# A nanobody interface on a cold-shock domain protein

## The starting design

The starting design was a nanobody modelled against the β-sheet of a cold-shock domain (CSD) protein from Alphaproteobacteria. No binding was measured; every structure and outcome described here was predicted.

Target sequence: MSNTGKIKWFNPTKGYGFIDTGEEGKDLFLHVSALQESGIDQITEGESVEYEIGENRGKPTAVNIKKI

Starting nanobody: QVQLQESGGGLVQPGGSLRLSCAASGFTDSDYIMSWVRQAPGEGREWVSYIFDDEGYTYYADSVKGRFTIARDNVKNTLYLLMDSLKSDDTAVYYCARDDISPDYRGYGFEVSVWGQGTQVTVSS

Predicted structure:
Amino acid sequence: MSNTGKIKWFNPTKGYGFIDTGEEGKDLFLHVSALQESGIDQITEGESVEYEIGENRGKPTAVNIKKI
Amino acid sequence: QVQLQESGGGLVQPGGSLRLSCAASGFTDSDYIMSWVRQAPGEGREWVSYIFDDEGYTYYADSVKGRFTIARDNVKNTLYLLMDSLKSDDTAVYYCARDDISPDYRGYGFEVSVWGQGTQVTVSS
């Protein structure tokens, strides 16, 4: 099941940011590797995305990201 | 070097509350996320909650959302997990973890750099 959220912020120098999922207590971690694996070169704050909640070594993170 | 020490576990009745603490000593300048992770006997690890920044970005697993609250006190250098409405399914060893954030894709996001020793929470009728 895919989810929709907005890029809360993303720092390309540090290589990470967060997705605002619209749910309280669900600021989902976003790492640059997930963007690269999804074929995304650039992302900007406020941009709407589809994503899945996956795991990075057991930790919940965003994966399979698509710009809307 | 960073060291983490948990406290506040114990035996509690269903519906009860506990407050876990994780005292951090030492420091580093790297970006990191602080997490609470639990493991019941015979089960895998479950990331219960994590927090980035003092008041900022929090995550809660669906199993605890609305019942648990993560908080950080940077003056005391302490991480907290406030657990309310406890259920028998919450019985586990609870670990405090520091997850350092990797800036390149070879790091696959963030990785635990320091684990605490764990504190037992038992919820029984």
């Amino acid at each position: 099941m895919s989810n929709t959220g907005k890029i809360k912020w993303f720092n390309p120098t540090k290589g990470y940011g967060f997705i605002d999922t619209g749910e309280e207590g669900k600021d989902l971690f976003l790492h640059v590797s997930a963007l690269q694996e999804s074929g995304i070169d650039q992302i900007t704050e406020g941009e709407s995305v589809e994503y899945e909640i996956g795991e990075n070594r057991g930790k919940p993170t965003a994966v399979n990201i698509k710009k809307i | 070097q960073v060291q983490l020490q948990e406290s506040g576990g114990g035996l509690v009745q269903p519906g009860g509350s506990l407050r876990l603490s994780c005292a951090a000593s030492g420091f580093t300048d790297s970006d990191y996320i602080m997490s609470w992770v639990r493991q019941a006997p015979g089960e895998g690890r479950e990331w219960v909650s994590y927090i980035f920044d003092d008041e900022g970005y929090t995550y809660y697993a669906d199993s605890v959302k609305g019942r648990f609250t993560i908080a950080r006190d940077n003056v005391k250098n302490t991480l907290y997990l406030l657990m309310d409405s406890l259920k028998s399914d919450d019985t586990a060893v609870y670990y405090c973890a520091r997850d350092d954030i990797s800036p390149d894709y070879r790091g696959y996001g963030f990785e635990v750099s320091v684990w605490g020793q764990g504190t037992q929470v038992t919820v029984s009728s």

Numbering is sequential along each chain rather than by an antibody scheme, and residues belong to the binder unless marked as the target's.

Ile33 in CDR1, Tyr50, Phe52 and Tyr57 in CDR2, and Ile101 and Phe110 in CDR3 covered an aromatic patch formed by target Trp9, Tyr16, Phe18 and Phe29. Alongside it, Thr58 and Tyr60 made backbone hydrogen bonds with target Asp27 and Gly25. Salt bridges ringed this core, joining Asp31, Asp62, Lys65, Asp99 and Glu111 to target Lys14, Lys26, Glu23, Lys59 and Arg57, respectively.

## The aromatic patch and its rim

The first design changed aspartate 29 to phenylalanine, glycine 56 to arginine, tyrosine 105 to proline and tyrosine 108 to lysine, and was expected to be a weaker binder than the start. Pro105 reached target Val32 as well as Gln36, and Lys108 kept the backbone bond to target Asn56. Asp31 lost its polar contacts with target Lys14 and Tyr16, but no single mutation was clearly responsible.

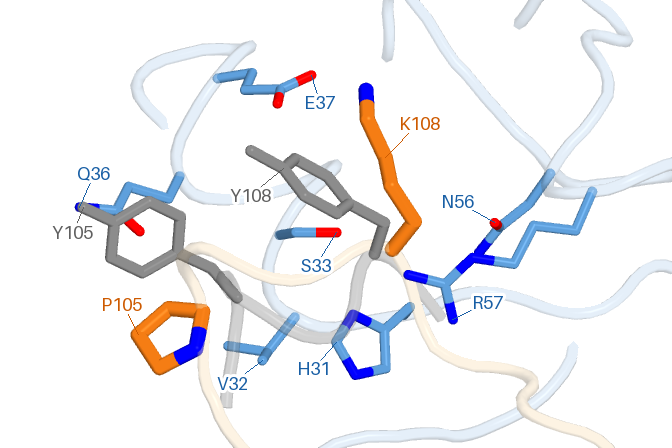
Tyrosine 105 to proline and tyrosine 108 to lysine near target Val32, Gln36 and Asn56, with old side chains gray, new ones orange and target residues blue. The close-ups each come from a single predicted structure, whose polar contacts are dashed; a bond that most other predictions lack is treated as absent in the text.

Mutating isoleucine 33 to valine, phenylalanine 52 to tryptophan, isoleucine 101 to threonine and aspartate 104 to threonine gave a large predicted loss. The binder could not be placed reliably. Three of the original residues had covered the aromatic patch, which smaller side chains at 33 and 101 and a bulkier ring at 52 may have fitted poorly.

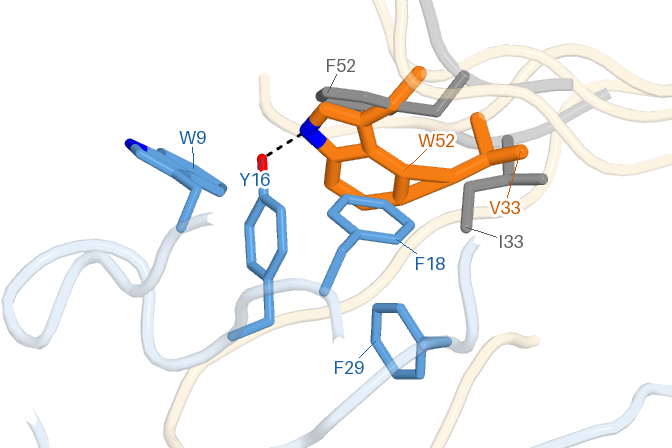
Phenylalanine 52 to tryptophan and isoleucine 33 to valine beside target Trp9, Tyr16, Phe18 and Phe29.

With tyrosine 50 to asparagine and phenylalanine 110 to tryptophan, the design was expected to be a weaker binder. Its pose was uncertain. Both original rings had rested on target Phe29, and asparagine was probably too short to reproduce the hydrogen bonds from Tyr50 to the target backbone.

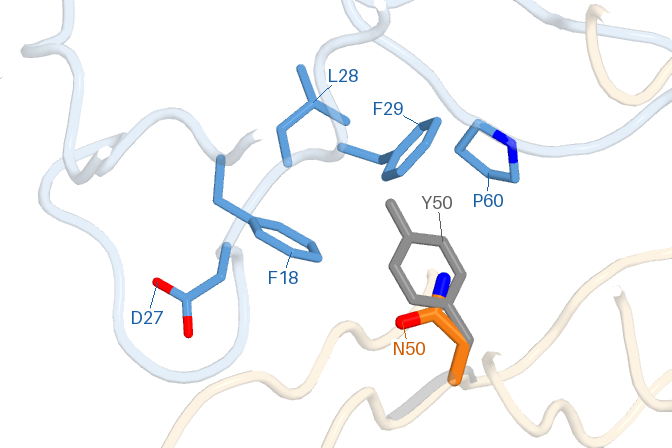
Tyrosine 50 to asparagine, overlaid on the earlier pose, near target Phe29 and Pro60.

Changing aspartate 31 to isoleucine and tyrosine 59 to serine brought a predicted loss. No dependable complex emerged. The mutations removed a charge paired with target Lys14 and a ring lying against target Lys26, Leu28 and Pro60, and either could have mattered.

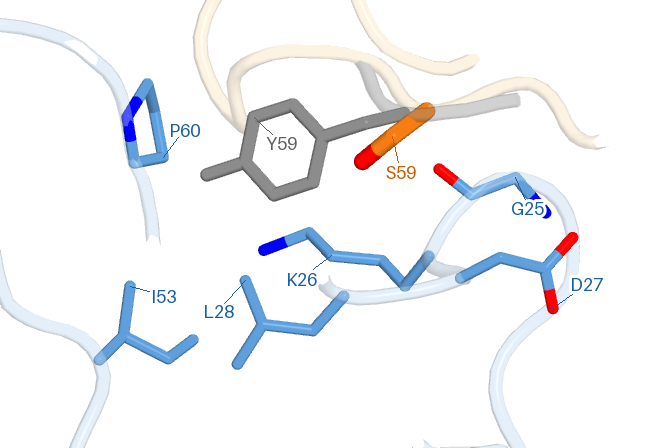
Tyrosine 59 to serine, overlaid on the earlier pose, near target Lys26, Leu28 and Pro60.

Phenylalanine 52 to serine with tyrosine 108 to lysine produced a predicted gain and became the best design so far. Ser52 kept contact with target Phe18 but gave up target Trp9 and Tyr16, while position 108 lost its bond to target Asn56. Elsewhere, Ile33 reached target Phe18 and the Tyr60 backbone bonded to target Lys26. These exchanges did not clearly explain the gain.

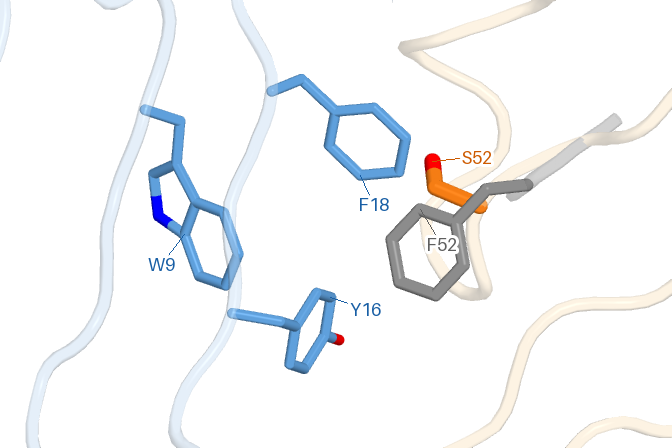
Phenylalanine 52 to serine beside target Trp9, Tyr16 and Phe18.

On this new background, aspartate 31 to glutamine, threonine 58 to serine, proline 103 to tyrosine and glutamate 111 to tryptophan gave a predicted loss. Trp111 spread across target Phe29, His31, Asn56 and Arg57, and Tyr103 met target Val32. This added surface apparently did not offset the loss of salt bridges to target Lys14 and Arg57 and of the bond from Ser102 to target His31.

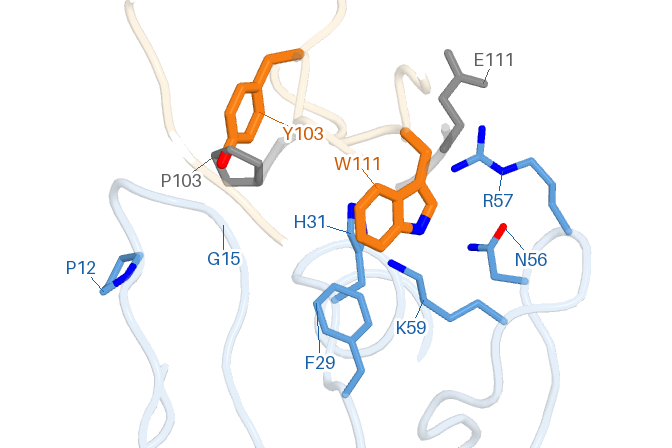
Glutamate 111 to tryptophan and proline 103 to tyrosine near target Phe29, His31 and Arg57, with the old binder overlaid on the new pose.

A design carrying isoleucine 33 to aspartate and tyrosine 50 to glycine was expected to be a much weaker binder. It had no reliable pose. Placing a charge against target Phe18 and Phe29 while deleting the neighbouring ring probably stripped the patch of its nonpolar cover.

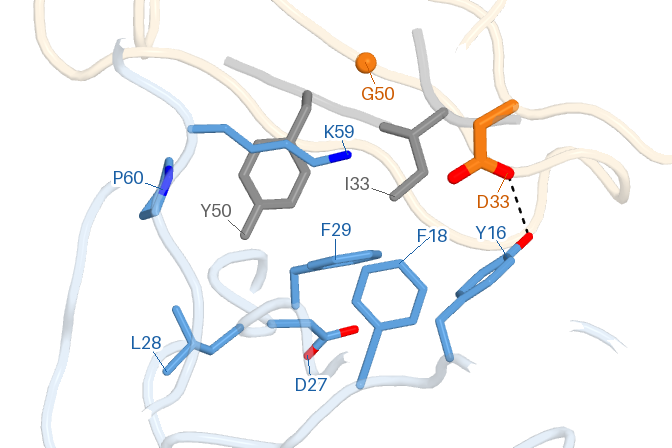
Tyrosine 50 to glycine and isoleucine 33 to aspartate beside target Phe18 and Phe29.

The design with isoleucine 33 to leucine and lysine 108 back to tyrosine was expected to be a stronger binder, and both mutations were carried forward. Leu33 stayed on target Phe18 and Phe29 and also reached target Lys59, perhaps because leucine branches farther from the backbone. Tyr108 restored the backbone bond to target Asn56, so either mutation could have contributed.

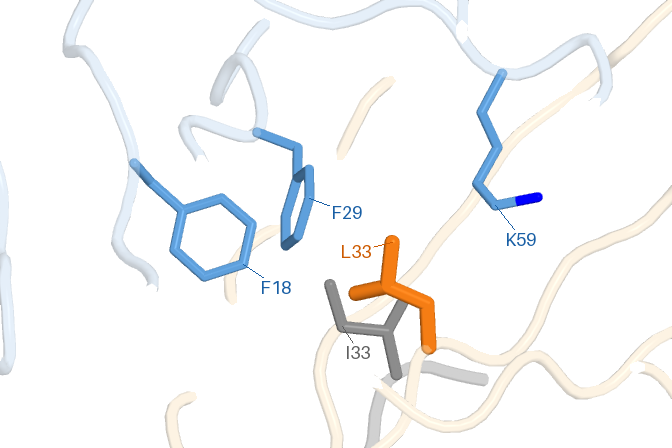
Isoleucine 33 to leucine beside target Phe18, Phe29 and Lys59.

## The CDR2 edge and the CDR3 loop

Aspartate 31 to glutamate, tyrosine 59 to glutamate, aspartate 99 to alanine and serine 102 to histidine together caused a large predicted loss. The binder's position became uncertain. Plausible costs were removing the salt bridge from Asp99 to target Lys59 and putting a carboxylate where Tyr59 had covered target Leu28 and Pro60.

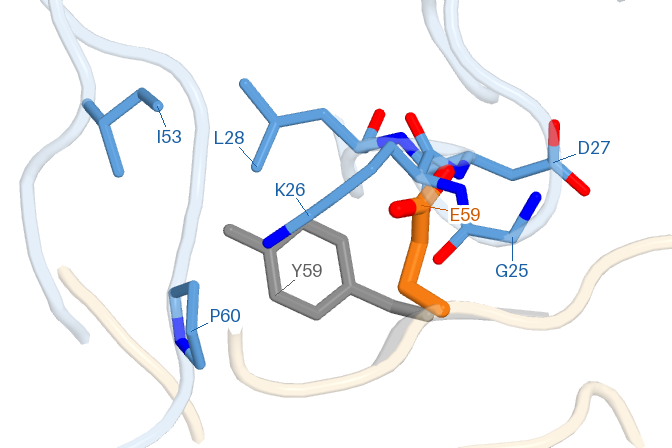
Tyrosine 59 to glutamate, overlaid on the earlier pose, near target Lys26, Leu28 and Pro60.

Changing aspartate 31 to proline, tyrosine 57 to phenylalanine, threonine 58 to isoleucine and tyrosine 105 to leucine left predicted binding about the same, and none was retained. Phe57 kept the tyrosine's contacts, and Ile58 kept the bonds to target Asp27, which used the binder's main chain. Pro31 still touched target Lys14 and Tyr16, though without the polar bonds, while Leu105 lost target Ser33 and Gln36.

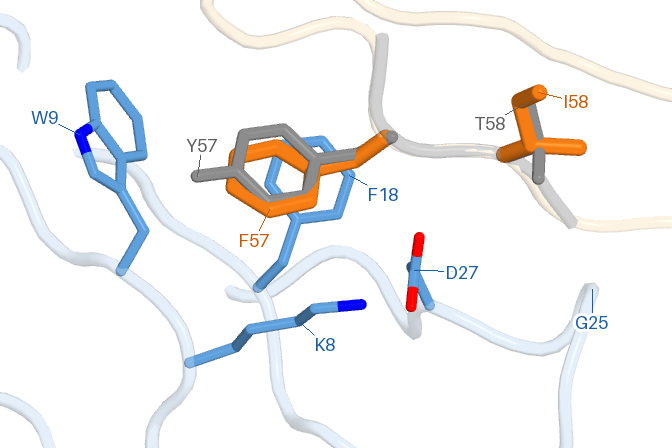
Tyrosine 57 to phenylalanine and threonine 58 to isoleucine near target Trp9, Phe18 and Asp27.

Threonine 58 to isoleucine, tyrosine 105 to proline, glycine 107 to aspartate and tyrosine 108 to lysine made little predicted difference, and the best design so far stood. Ile58 again preserved the backbone bonds, and Pro105 shifted to target Val32. Lys108 formed a salt bridge with target Glu37, without net benefit in this combination.

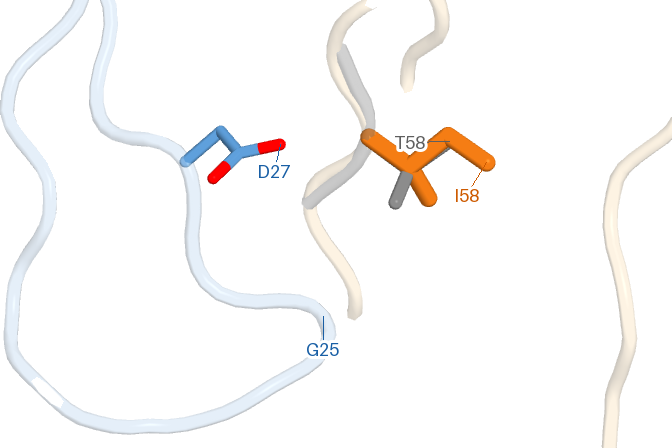
Threonine 58 to isoleucine beside target Gly25 and Asp27.

With leucine 33 to tyrosine, tyrosine 50 to histidine, serine 102 to leucine and phenylalanine 110 to leucine, the design was expected to be a much weaker binder. No trustworthy pose was found. Three side chains around target Phe29 had changed shape at once, probably spoiling their joint fit.

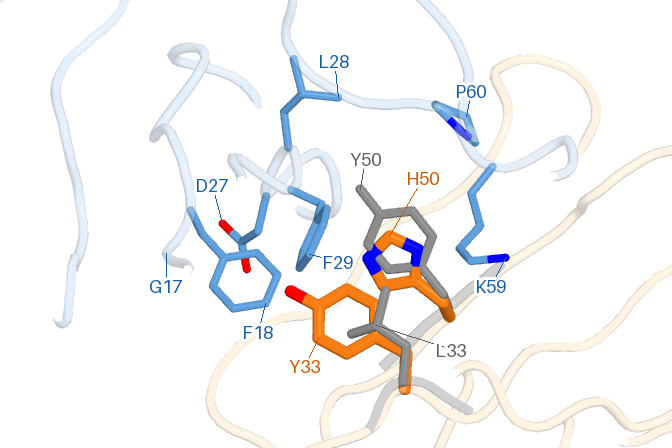
Tyrosine 50 to histidine and leucine 33 to tyrosine, overlaid on the earlier pose, near target Phe18, Phe29 and Lys59.

Tyrosine 57 to phenylalanine, tyrosine 105 to proline, glycine 107 to aspartate and glutamate 111 to lysine yielded a predicted gain, and all four were kept. Phe57 still lay against target Lys8, Trp9, Phe18 and Asp27, suggesting that the hydroxyl was dispensable. Pro105 met target Val32, while Asp107 had no stable partner. Glu111 had by now only grazed target Arg57, whereas Lys111 bonded to it through the binder's backbone. Lys65 also regained its salt bridge with target Glu23.

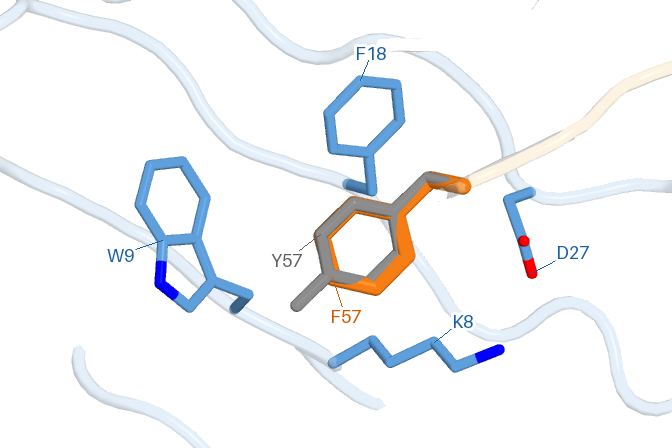
Tyrosine 57 to phenylalanine beside target Lys8, Trp9, Phe18 and Asp27.

## The CDR2 face and neighbouring loops

The next design changed aspartate 29 to phenylalanine, serine 52 back to phenylalanine, serine 102 to threonine and serine 113 to aspartate; it was expected to be a stronger binder and became the best design so far. Where serine had touched only target Phe18, Phe52 also reached target Trp9, Lys14 and Tyr16. This may have helped, although removing the same ring had earlier accompanied a gain. Thr102 kept the backbone bond to target His31, Phe29 made no lasting contact, and position 113 lost its bond to target Arg57.

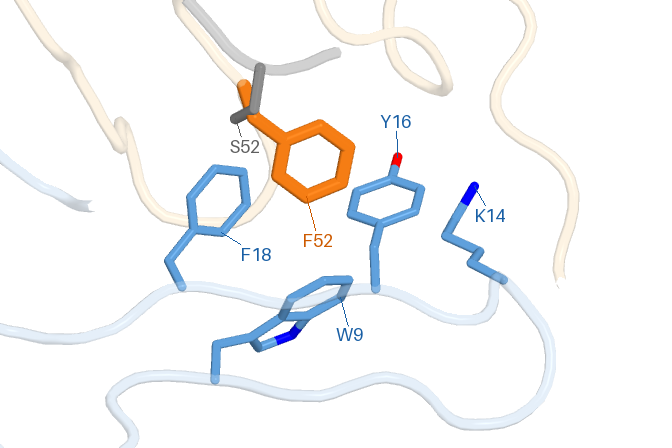
Serine 52 to phenylalanine beside target Trp9, Lys14, Tyr16 and Phe18.

Aspartate 31 to glutamate, aspartate 54 to tyrosine, glycine 56 to asparagine and threonine 58 to serine led to a large predicted loss. The complex could not be modelled with confidence. The original residues had made only backbone bonds or glancing contacts, so altered loop shape was one possible cause.

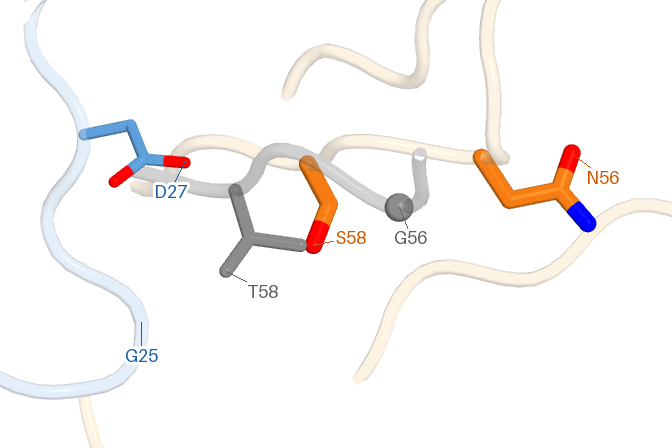
Threonine 58 to serine and glycine 56 to asparagine near target Gly25 and Asp27.

The design pairing tyrosine 59 to phenylalanine with proline 105 to serine was expected to be a much weaker binder. Its placement was unreliable. Tyr59 had lain along target Lys26, Asp27, Leu28 and Pro60, and Pro105 against target Val32 and Gln36. Losing either the tyrosine hydroxyl or the proline's rigid ring may have been costly.

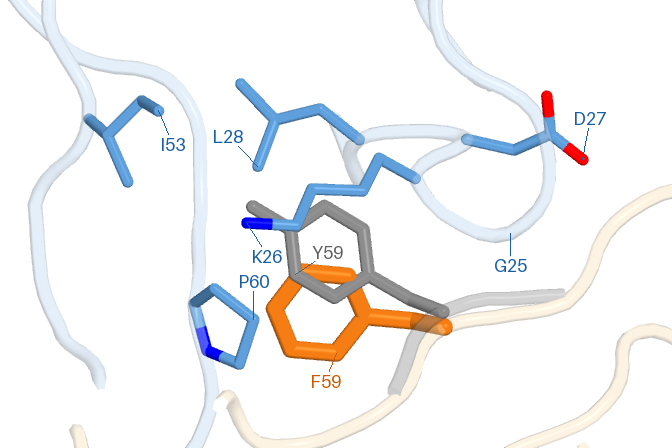
Tyrosine 59 to phenylalanine, overlaid on the earlier pose, near target Lys26, Leu28 and Pro60.

Mutating glycine 56 to arginine, threonine 102 to serine, tyrosine 108 to lysine and lysine 111 to glutamate produced a large predicted loss. This came despite new salt bridges from Lys108 and Glu111 to target Glu37 and Arg57. Backbone bonds from Asp31 to target Lys14 and from Thr58 to target Lys26 disappeared, and exposed ion pairs may have been poor compensation.

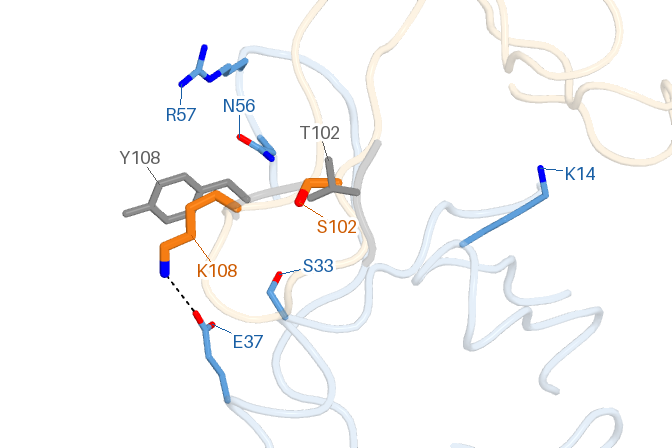
Tyrosine 108 to lysine and threonine 102 to serine near target Lys14, Glu37 and Asn56.

Phenylalanine 52 to methionine with proline 103 to glutamate gave a large predicted loss. Met52 retained only target Phe18, and the same backbone bonds to target Lys14 and Lys26 vanished. Because serine had been tolerated at 52 with equally limited contact, the missing ring was an incomplete explanation; replacing proline may also have loosened CDR3.

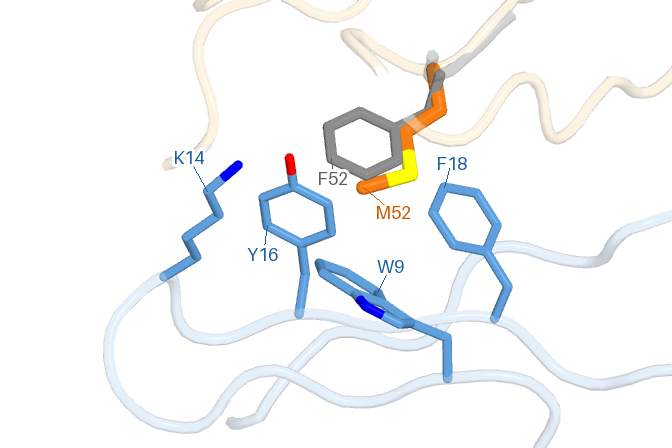
Phenylalanine 52 to methionine beside target Trp9, Lys14, Tyr16 and Phe18.

With tyrosine 50 to phenylalanine, phenylalanine 52 to leucine, proline 103 to glutamine and lysine 111 to aspartate, the design was expected to be a much weaker binder. It lacked a credible pose. Among several possible costs, Phe50 had no hydroxyl with which to bond to the backbone of target Asp27 and Phe29.

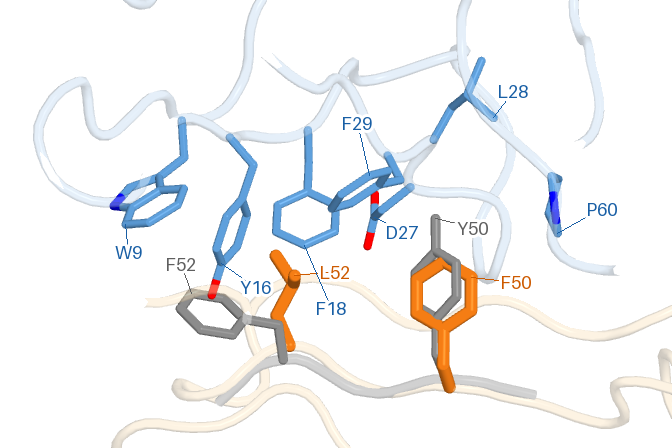
Tyrosine 50 to phenylalanine and phenylalanine 52 to leucine, overlaid on the earlier pose, near target Trp9, Phe18, Asp27 and Phe29.

## The interface as a whole

The best design overall was the one that restored Phe52 and introduced Phe29, Thr102 and Asp113. It also carried Leu33, Phe57, Pro105, Asp107 and Lys111. Its interface was modelled with confidence, and it was expected to be a much stronger binder than the start.

Final nanobody: QVQLQESGGGLVQPGGSLRLSCAASGFTFSDYLMSWVRQAPGEGREWVSYIFDDEGFTYYADSVKGRFTIARDNVKNTLYLLMDSLKSDDTAVYYCARDDITPDPRDYGFKVDVWGQGTQVTVSS

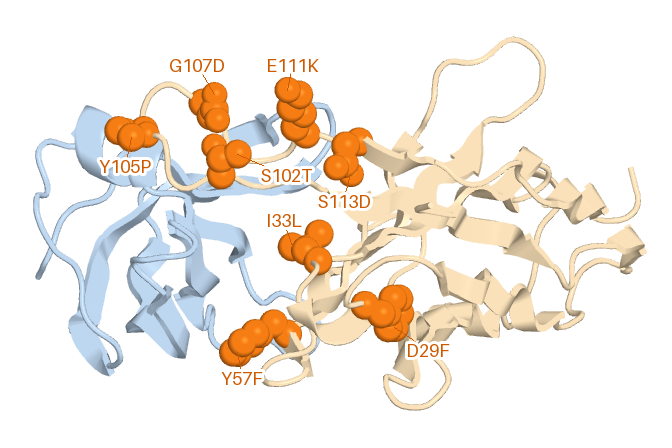
The final complex, with the target pale blue, the binder pale orange and side chains that differ from the start as orange spheres.

The predictions favoured a close, nonpolar cover for the target's aromatic patch: aliphatic Leu33 and Ile101, with rings at 50, 52, 57 and 110, although serine was also tolerated at 52. Tyrosine was preferred at 50 and 59, where every replacement, even phenylalanine, accompanied a predicted loss and an uncertain pose. Since mutations always came in groups, these preferences remained inferences.

Around this core, the predictions favoured backbone pairing of Thr58 and Tyr60 with the target loop from Gly25 to Asp27, and backbone bonds from CDR3 to target His31, Asn56 and Arg57. The best design also kept acidic residues at 62 and 99 and a lysine at 65 opposite complementary target charges. The predictions argued against a charge or a bulky ring at 33, against replacing Gly56 or Pro103, and against trading backbone hydrogen bonds for extra salt bridges at the rim.